# Mutating a minibinder against a CHC2 zinc finger

The target is a CHC2 zinc finger from Bacteroidota: MNFSNHNMTIAQAKTLDLINYLAVLGFKPSKIKGSDFWFLSPLRVEKTPSFKVNQKLNCWYDHGIGKGGNLIAFGLLYYNCSISELLQNLSHTFSLQKPITQHANEDPKRTYKIQILKEEPLASPSLLRYLEQRRIPIKIAQQFCVEIRYALNKNTYYGIGFKNDLGGFEIRNPYFKTSSSPKGITSFDNCSNEVVVFEGFIDFLSFKATTKNLPENSQDFVVLNSVSFFERARPFMENHQSIRLFLDRDETGQNYTSRALSLSTKYTDESKLYEHYKDLNDWSMNCGKSAKRHLGRKL

The starting binder is a 70-residue minibinder: MTLEEMFEEIERLAQELARTRDEDRARELAYRILDLRDEMQADGASQDLIDEADKMFSKALAAYFERQDE

The two are predicted to dock like this:
């Protein structure tokens, strides 16, 4: 059995939100009051909810068995397995996630099923831990993001929300990426002659974190939110004198970069900064661990 | 920290978690306890020692939740 390939680490598993995880497993809360979520226990048969989860602690307690803990402790009991088996299971569970936002010809009813229940300041511990794991300062994330509570298929979830220009959200947590309607780009118009372009908002946040000493209004920004929105962003981008692209280094991102370079000399491919990584955030997470390259420290 | 020092710190933090009514403080305590538990495990603590730490944490969570439900 090969446990080293694609397996989630303990550190990554600790970033998973327990309420979102229970929803993925098909468990629906019986009552929600503030941060407290009550369930019929997933660990035993009962008729009265005795399993409680506190969202802010990201911890549970089951009054029926007299035990509590974090998501890992729950998973070990629920599956009656080793830690290695749990981590493998978590990796497989989330690798089957359906893309919700990527297909222009998809049935609109599927994207409409996400219902925004609440927007609030970004504060939930599992989300803050996730951002810290990705080397994104919490203050930077709180400047551009909110916390979204949303419903999908009768289950309640929450995640980091990034608003687009049309009022919809890109939503991210450690194991889900989704978006609410309407879908679109996010632009920041500071009346600069230069625009910096990102594929997703995690890369945008990484850029802001590494350039925090620059004047606040020195650059314009576009976050595509999907590379399929590249053409939608072109009118705004091409009104600038300089367009710096920070797209993913996967096949799709490189194809759009090559297309952009063929359209105008205004476009610059900045992805060589992170040539050994999939994207800017991956590079920024590993910058202090793997190499002391002078080029890698400056964005 | 030694394993003994980490375990004693978990005990202290669990006692505070059991008494607090402040949700922000409770979050800090729970995270610190779980981080220390993981450090103990990474440093080769026996399963018996880890189980004892987990038992203390479970009791603290029970007390915290009961206080919040009052």
């Amino acid at each position: 059995m090969n446990f080293s390939n694609h397996n989630m680490t303990i550190a990554q598993a600790k970033t998973l939100d327990l309420i979102n995880y229970l929803a993925v497993l098909g468990f629906k809360p019986s009552k929600i009051k503030g941060s407290d979520f009550w369930f019929l226990s997933p660990l035993r048969v009962e008729k009265t909810p005795s399993f409680k989860v506190n969202q802010k602690l990201n911890c549970w307690y089951d009054h029926g068995i007299g035990k509590g803990g974090n998501l890992i402790a729950f998973g070990l009991l629920y599956y009656n397995c080793s830690i290695s088996e749990l981590l493998q299971n978590l990796s497989h569970t989330f690798s089957l996630q359906k893309p919700i936002t990527q297909h222009a010809n998809e049935d609109p009813k599927r994207t409409y099923k996400i219902q925004i229940l609440k927007e609030e300041p970004l504060a939930s511990p599992s989300l803050l831990r996730y951002l810290e794991q990705r080397r994104i300062p919490i203050k930077i994330a709180q400047q551009f993001c909110v916390e979204i509570r949303y419903a999908l298929n009768k289950n309640t979830y929450y995640g980091i929300g990034f608003k687009n220009d049309l009022g919809g959200f890109e939503i991210r947590n450690p194991y889900f990426k989704t978006s609410s309607s309407p879908k679109g780009i996010t632009s920041f118009d500071n009346c600069s002659n230069e625009v910096v372009v990102f594929e997703g908002f995690i890369d945008f946040l990484s850029f802001k974190a590494t350039t925090k000493n620059l004047p606040e209004n020195s650059q314009d920004f576009v976050v595509l939110n999907s590379v399929s929105f590249f053409e939608r962003a072109r009118p705004f981008m091409e009104n600038h004198q300089s367009i710096r692209l920070f797209l993913d280094r996967d096949e799709t991102g490189q194809n759009y970069t090559s297309r952009a370079l063929s359209l105008s000399t205004k476009y610059t491919d900045e992805s060589k900064l992170y040539e050994h990584y999939k994207d800017l955030n991956d590079w920024s997470m590993n910058c202090g661990k793997s190499a002391k390259r002078h080029l890698g420290r400056k964005l | 920290m030694t394993l003994e020092e980490m375990f004693e710190e978990i005990e202290r933090l669990a006692q505070e978690l059991a008494r607090t009514r402040d949700e922000d403080r409770a979050r800090e305590l729970a995270y610190r306890i779980l981080d220390l538990r993981d450090e103990m495990q990474a440093d080769g603590a026996s399963q018996d020692l880890i189980d004892e730490a987990d038992k203390m944490f479970s009791k603290a969570l029970a007390a915290y939740f009961e206080r919040q439900d009052e």

The site centres on target strands carrying Asp36, Lys52, Asn54, Cys59 and Tyr61, bordered by loop residues Lys56, Leu57 and Asn70 and by helical Lys14. The binder meets it with helices 2 and 3.

Structures and binding outcomes here all come from prediction, with nothing measured. Each mutant is compared with the baseline, the best design so far, initially the starting binder.

## Asp54Ala

The binder's Asp54, in helix 3, has no steady target contact. With alanine there, the mutant is expected to be a much weaker binder and is dropped. Alanine makes no steady contact either, so the contacts leave this unexplained.

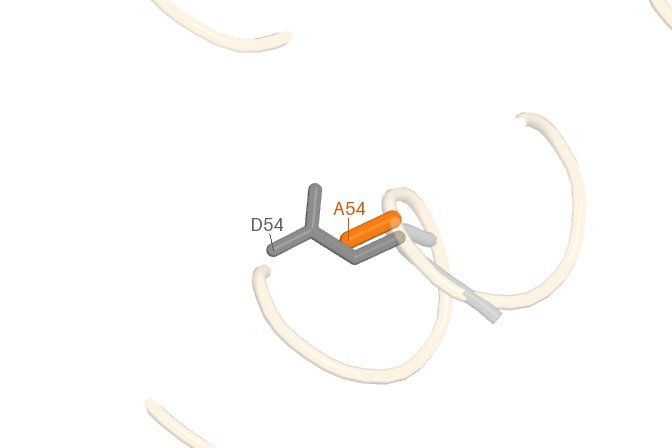
Asp54Ala has no target residue near enough to draw; close-ups show old side chains in gray, new ones in orange and target residues in blue. Dashes in these pictures mark polar contacts in a single prediction; some don't hold up in repeat predictions, and the text doesn't count them.

## Tyr31Asn + Phe65Trp

Binder Tyr31, in helix 2, touches target Pro125 and Arg129; Phe65, in helix 3, lies against target Lys52, Asn54, Trp60 and Tyr61. Much weaker binding is expected, and the baseline stands. Asn31 only grazes target Leu57, while Trp65 loses target Trp60. Either the shortened side chain or the enlarged ring could spoil the fit.

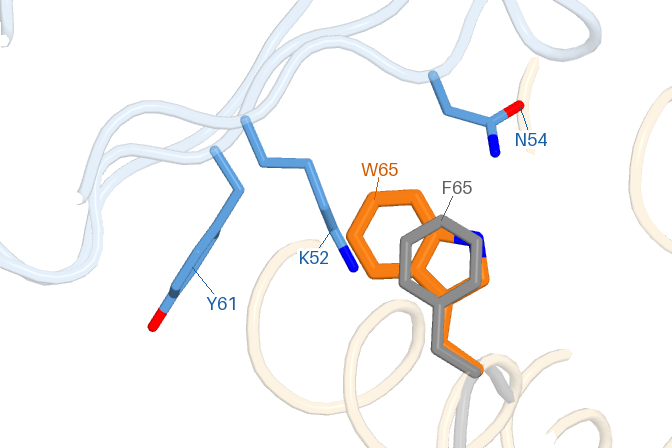
Phe65Trp with target Lys52, Asn54 and Tyr61, the old binder overlaid on the new pose.

## Ala26Ile

In helix 2, binder Ala26 rests against target Leu57. Isoleucine gives what is expected to be a much weaker binder, so alanine stays. No reliable complex emerges, suggesting too little room for a branched side chain.

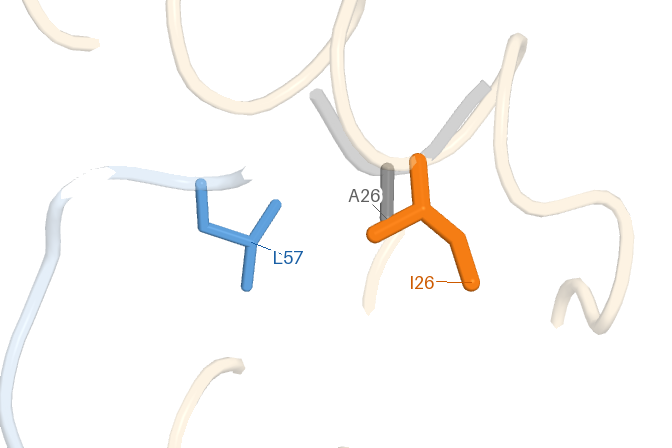
Ala26Ile beside target Leu57.

## Arg37Gln

Binder Arg37, in helix 2, makes no lasting target contact. This mutant is expected to bind more weakly and is set aside. Gln37 also stays clear, but binder Asp35 loses its salt bridge to target Arg129, so the effect may be indirect.

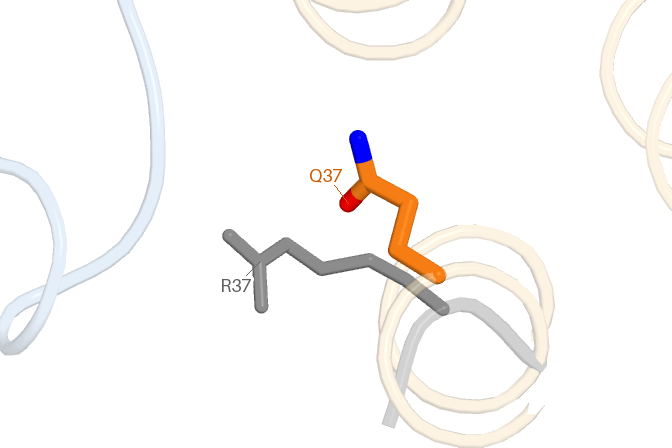
Arg37Gln, with no target residue close enough to show.

## Gln68Arg

Late in helix 3, binder Gln68 lacks any steady target partner. The mutant is expected to be a stronger binder and becomes the baseline. Arg68 packs against target Asp36 and forms a salt bridge with it, while binder Asp69 no longer sits near that like charge. Better charge matching probably explains the gain.

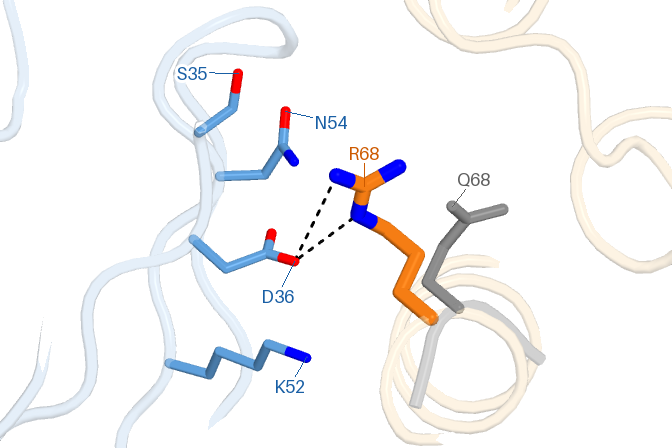
Gln68Arg with target Ser35, Asp36, Lys52 and Asn54.

## Tyr64Leu + Phe65Asp

In helix 3, binder Tyr64 contacts target Leu57, and Phe65 covers target residues 52 to 54, Trp60 and Tyr61. We expect a far weaker binder, and neither mutation is kept. The complex cannot be modelled confidently. Two rings are gone, and burying aspartate's charge is plausibly costly, though the effects cannot be separated.

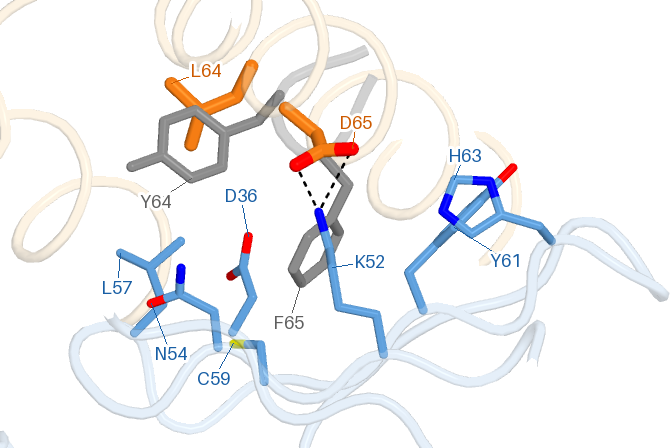
Tyr64Leu + Phe65Asp near target Lys52, Asn54, Leu57 and Tyr61.

## Ala30Leu + Ser58Thr

Binder Ala30, in helix 2, touches target Leu57. Ser58, in helix 3, meets target Lys67 and hydrogen-bonds to the target's Gly68 backbone. Expected binding falls sharply, leaving the baseline unchanged. No dependable pose is found; both mutations add bulk, and either might crowd the interface.

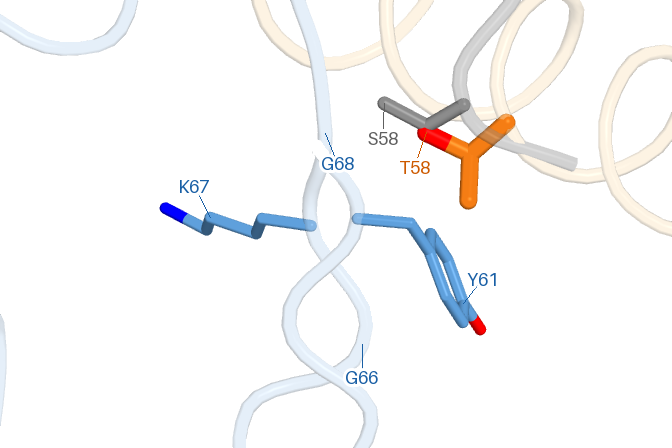
Ser58Thr with target Tyr61, Gly66, Lys67 and Gly68.

## Leu34Ile + Ala62Lys

Binder Leu34 (helix 2) contacts target Asn70, and Ala62 (helix 3) contacts target Tyr61. Together the mutations yield an expected stronger binder, the new baseline. Both positions keep their partners, so the contacts offer little explanation. Lysine's long chain may cover the ring better, but neither mutation is tested alone.

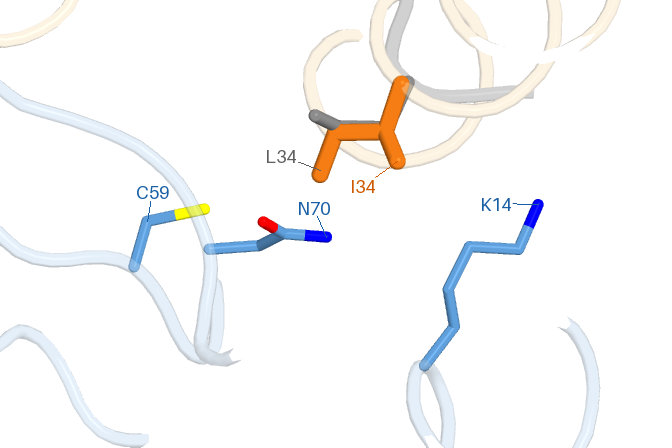
Leu34Ile with target Lys14, Cys59 and Asn70.

## Ala26Gly + Tyr64Phe + Glu66Asp

Binder Ala26 and Tyr64 both touch target Leu57, while Glu66, in helix 3, brushes target His63. The combination is expected to bind more strongly, and all three carry forward. Phe64 contacts target Asn54 as well as Leu57, Gly26 hardly reaches Leu57, and Asp66 remains peripheral. Binder Arg27 also gains contact with Leu57. Trimming side chains may let the helices settle around this loop, but the credit cannot be divided.

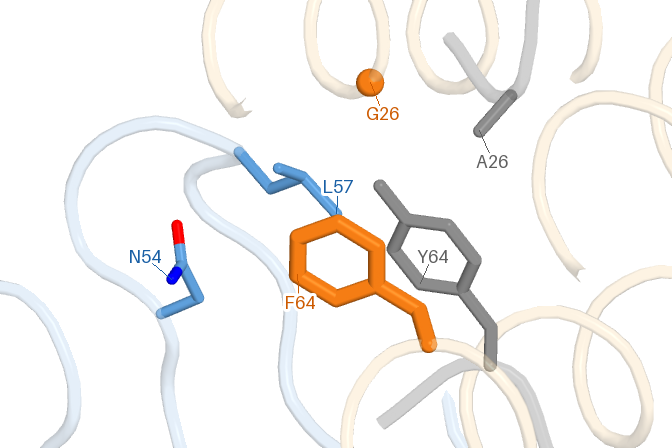
Tyr64Phe and Ala26Gly with target Asn54 and Leu57.

## Arg27Gln

Binder Arg27, in helix 2, lies against target Lys56 and Leu57 and hydrogen-bonds to the Lys56 backbone. The mutant is expected to bind about as well and is not adopted. Gln27 loses Leu57 but preserves the hydrogen bond, suggesting that the positive charge is dispensable.

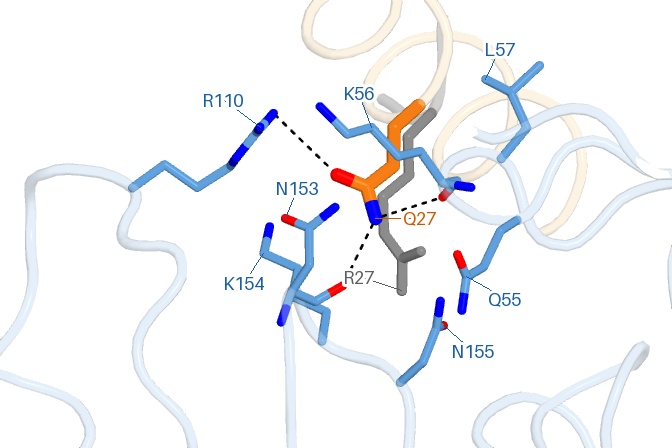
Arg27Gln near target Gln55, Lys56 and Leu57.

## Asp66Leu

The binder's Asp66 makes only glancing contact with target His63. Leucine leaves expected binding essentially level, so aspartate remains. Leu66 does pack against His63, but this edge contact apparently adds little.

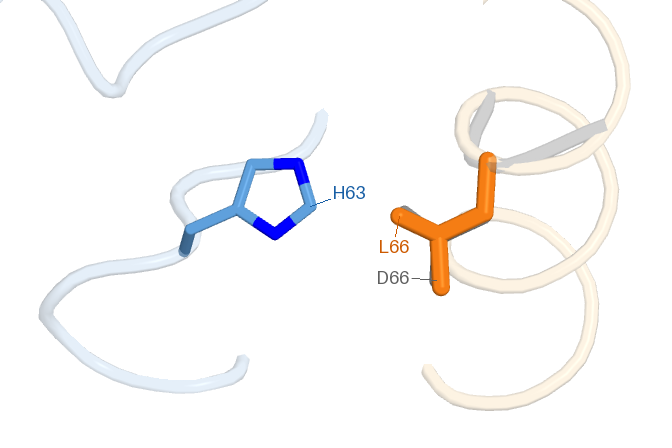
Asp66Leu beside target His63.

## Arg27Asn

This mutation shortens binder Arg27, the partner of target Lys56 and Leu57. No appreciable change in binding is expected, and the baseline holds. Asn27 hydrogen-bonds to both residues' backbones and to target Arg129, and touches target Pro125. Binder Glu23 and Tyr31 each lose a hydrogen bond, perhaps offsetting those gains.

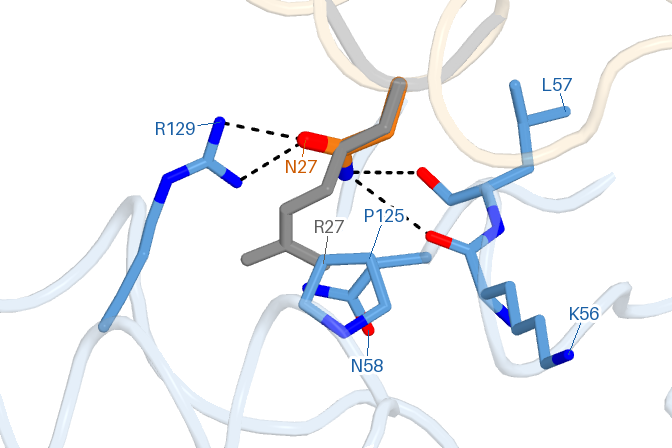
Arg27Asn with target Lys56, Leu57, Pro125 and Arg129, the old binder overlaid on the new pose.

## Asp69Glu

At the end of helix 3, binder Asp69 forms a salt bridge with target Lys52. The mutant is expected to be a comparable binder and is not retained. Glu69 keeps the bridge and adds contact with target Trp38, so either acid seems adequate.

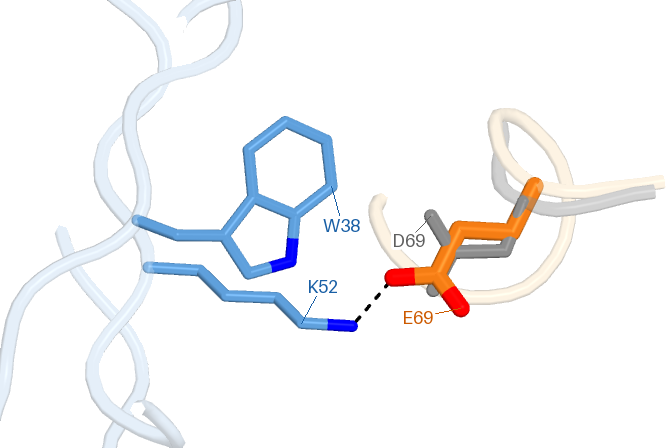
Asp69Glu with target Trp38 and Lys52.

## Arg27Lys + Leu61Ala + Arg68Pro

Binder Arg27 holds the target's Lys56 loop, Leu61 in helix 3 contacts target Cys59, Tyr61 and Gly68, and Arg68 pairs with target Asp36. A much weaker binder is expected, and all three are discarded. No trustworthy pose results. Since position 27 tolerates other polar residues, suspicion falls on alanine's reduced packing and on proline, which removes the positive charge and can disrupt a helix.

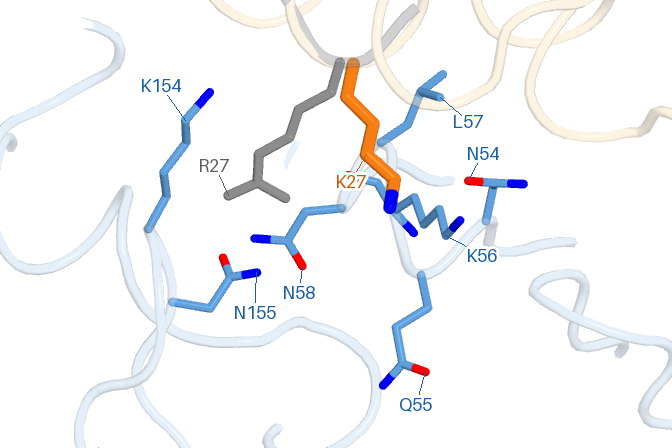
Arg27Lys near target Lys56, Leu57 and Asn58, the mutant overlaid on the earlier pose.

## Ile34Leu + Leu61Tyr

Binder Ile34 touches target Lys14 and Asn70, while Leu61 sits over target Cys59, Tyr61 and Gly68. This pair is expected to weaken binding greatly and is rejected. The binder shifts: its new tyrosine trades target Gly68 for Leu57, Leu34 trades target Lys14 for Gly69, and its Glu23 loses two hydrogen bonds. Earlier baselines accommodate Leu34, making tyrosine's bulk the likelier, though unproven, cause.

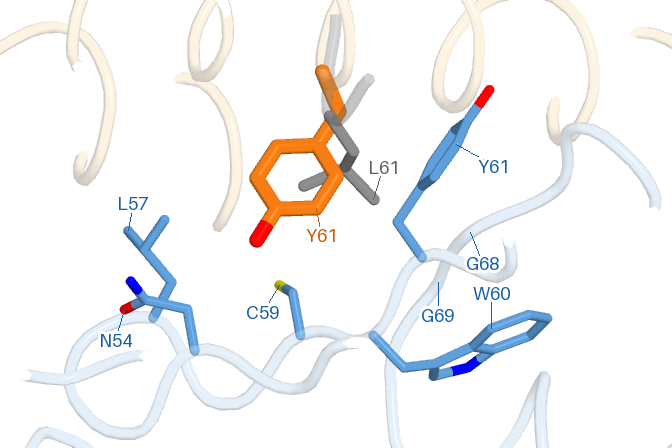
Leu61Tyr with target Leu57, Cys59, Tyr61 and Gly68.

## Ile10Val + Tyr31Ile

Binder Ile10, in helix 1, has no steady target contact; Tyr31 now hydrogen-bonds to target Asn58 and the target's Lys14 backbone. Expected binding hardly moves, and the baseline is kept. Neither new residue engages the target consistently, which suggests that Tyr31's hydrogen bonds contribute little.

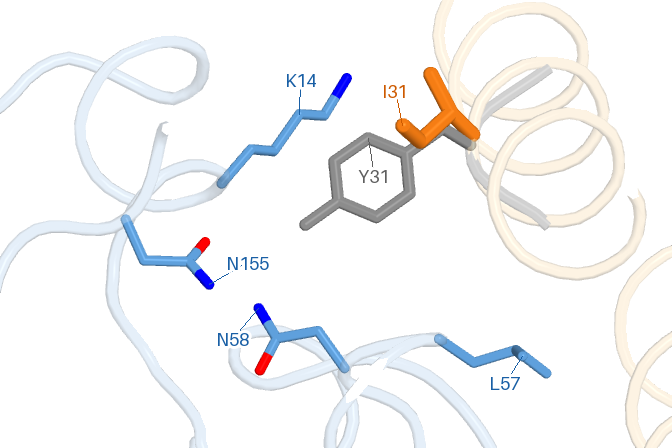
Tyr31Ile with target Lys14, Leu57, Asn58 and Asn155.

## Ile34Glu + Phe65Tyr + Arg68Glu

Binder Ile34 contacts target Lys14 and Asn70, Phe65 spans the target's strands, and Arg68 bridges to target Asp36. The mutant is expected to be a far weaker binder and is dropped. Glu34 loses Lys14, and Tyr65 gains backbone hydrogen bonds but loses target Val53 and Trp60. Glu68 pairs with target Lys52 yet lies near the negative Asp36. Repulsion and poorer packing could both contribute.

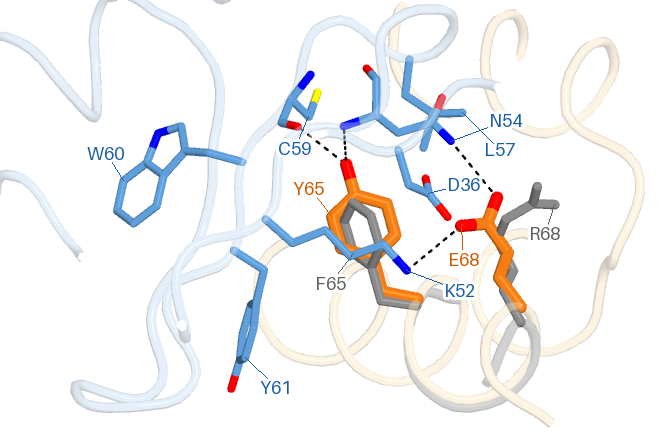
Phe65Tyr and Arg68Glu with target Asp36, Lys52, Asn54 and Tyr61, the old binder overlaid on the new pose.

## The final design

The best design carries Ala26Gly + Leu34Ile + Ala62Lys + Tyr64Phe + Glu66Asp + Gln68Arg: MTLEEMFEEIERLAQELARTRDEDRGRELAYRIIDLRDEMQADGASQDLIDEADKMFSKALKAFFDRRDE

Its interface is confidently modelled, and it is expected to be a much stronger binder than the starting design.

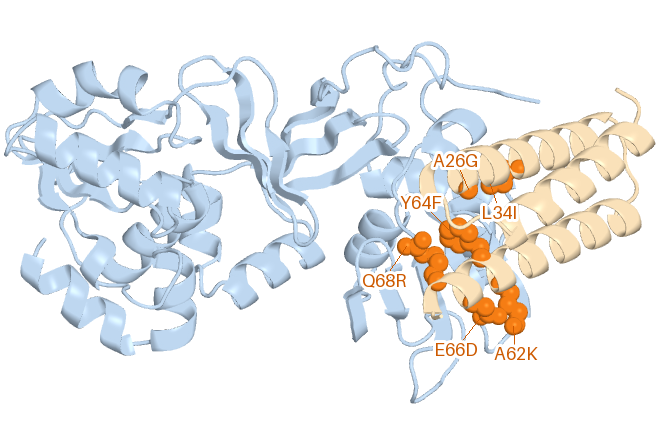
The final complex, with the target pale blue, the binder pale orange and the mutated side chains as orange spheres.

## What this target wants

The predictions favor a hydrophobic centre on binder helix 3: Leu61 over target Cys59, Tyr61 and Gly68, Phe64 against target Asn54 and Leu57, and Phe65 across the strands. Every mutant altering position 61 or 65 is expected to bind much more weakly, although each carries other mutations.

Around this centre, they favor complementary charges, most clearly binder Arg68 opposite target Asp36. Either acid at binder position 69 serves target Lys52, and binder Asp35 and Asp38 pair with target Lys14. Binder Ile34 and Lys62 are favored as a pair. Position 27 accepts several polar side chains that reach the target's backbone, and position 66 is permissive.

The predictions argue against bulk at binder position 26 and, less certainly, at 30, 58 and 61, and against proline or an acid at 68. They also favor keeping binder Asp54 and Arg37, even though neither steadily touches the target.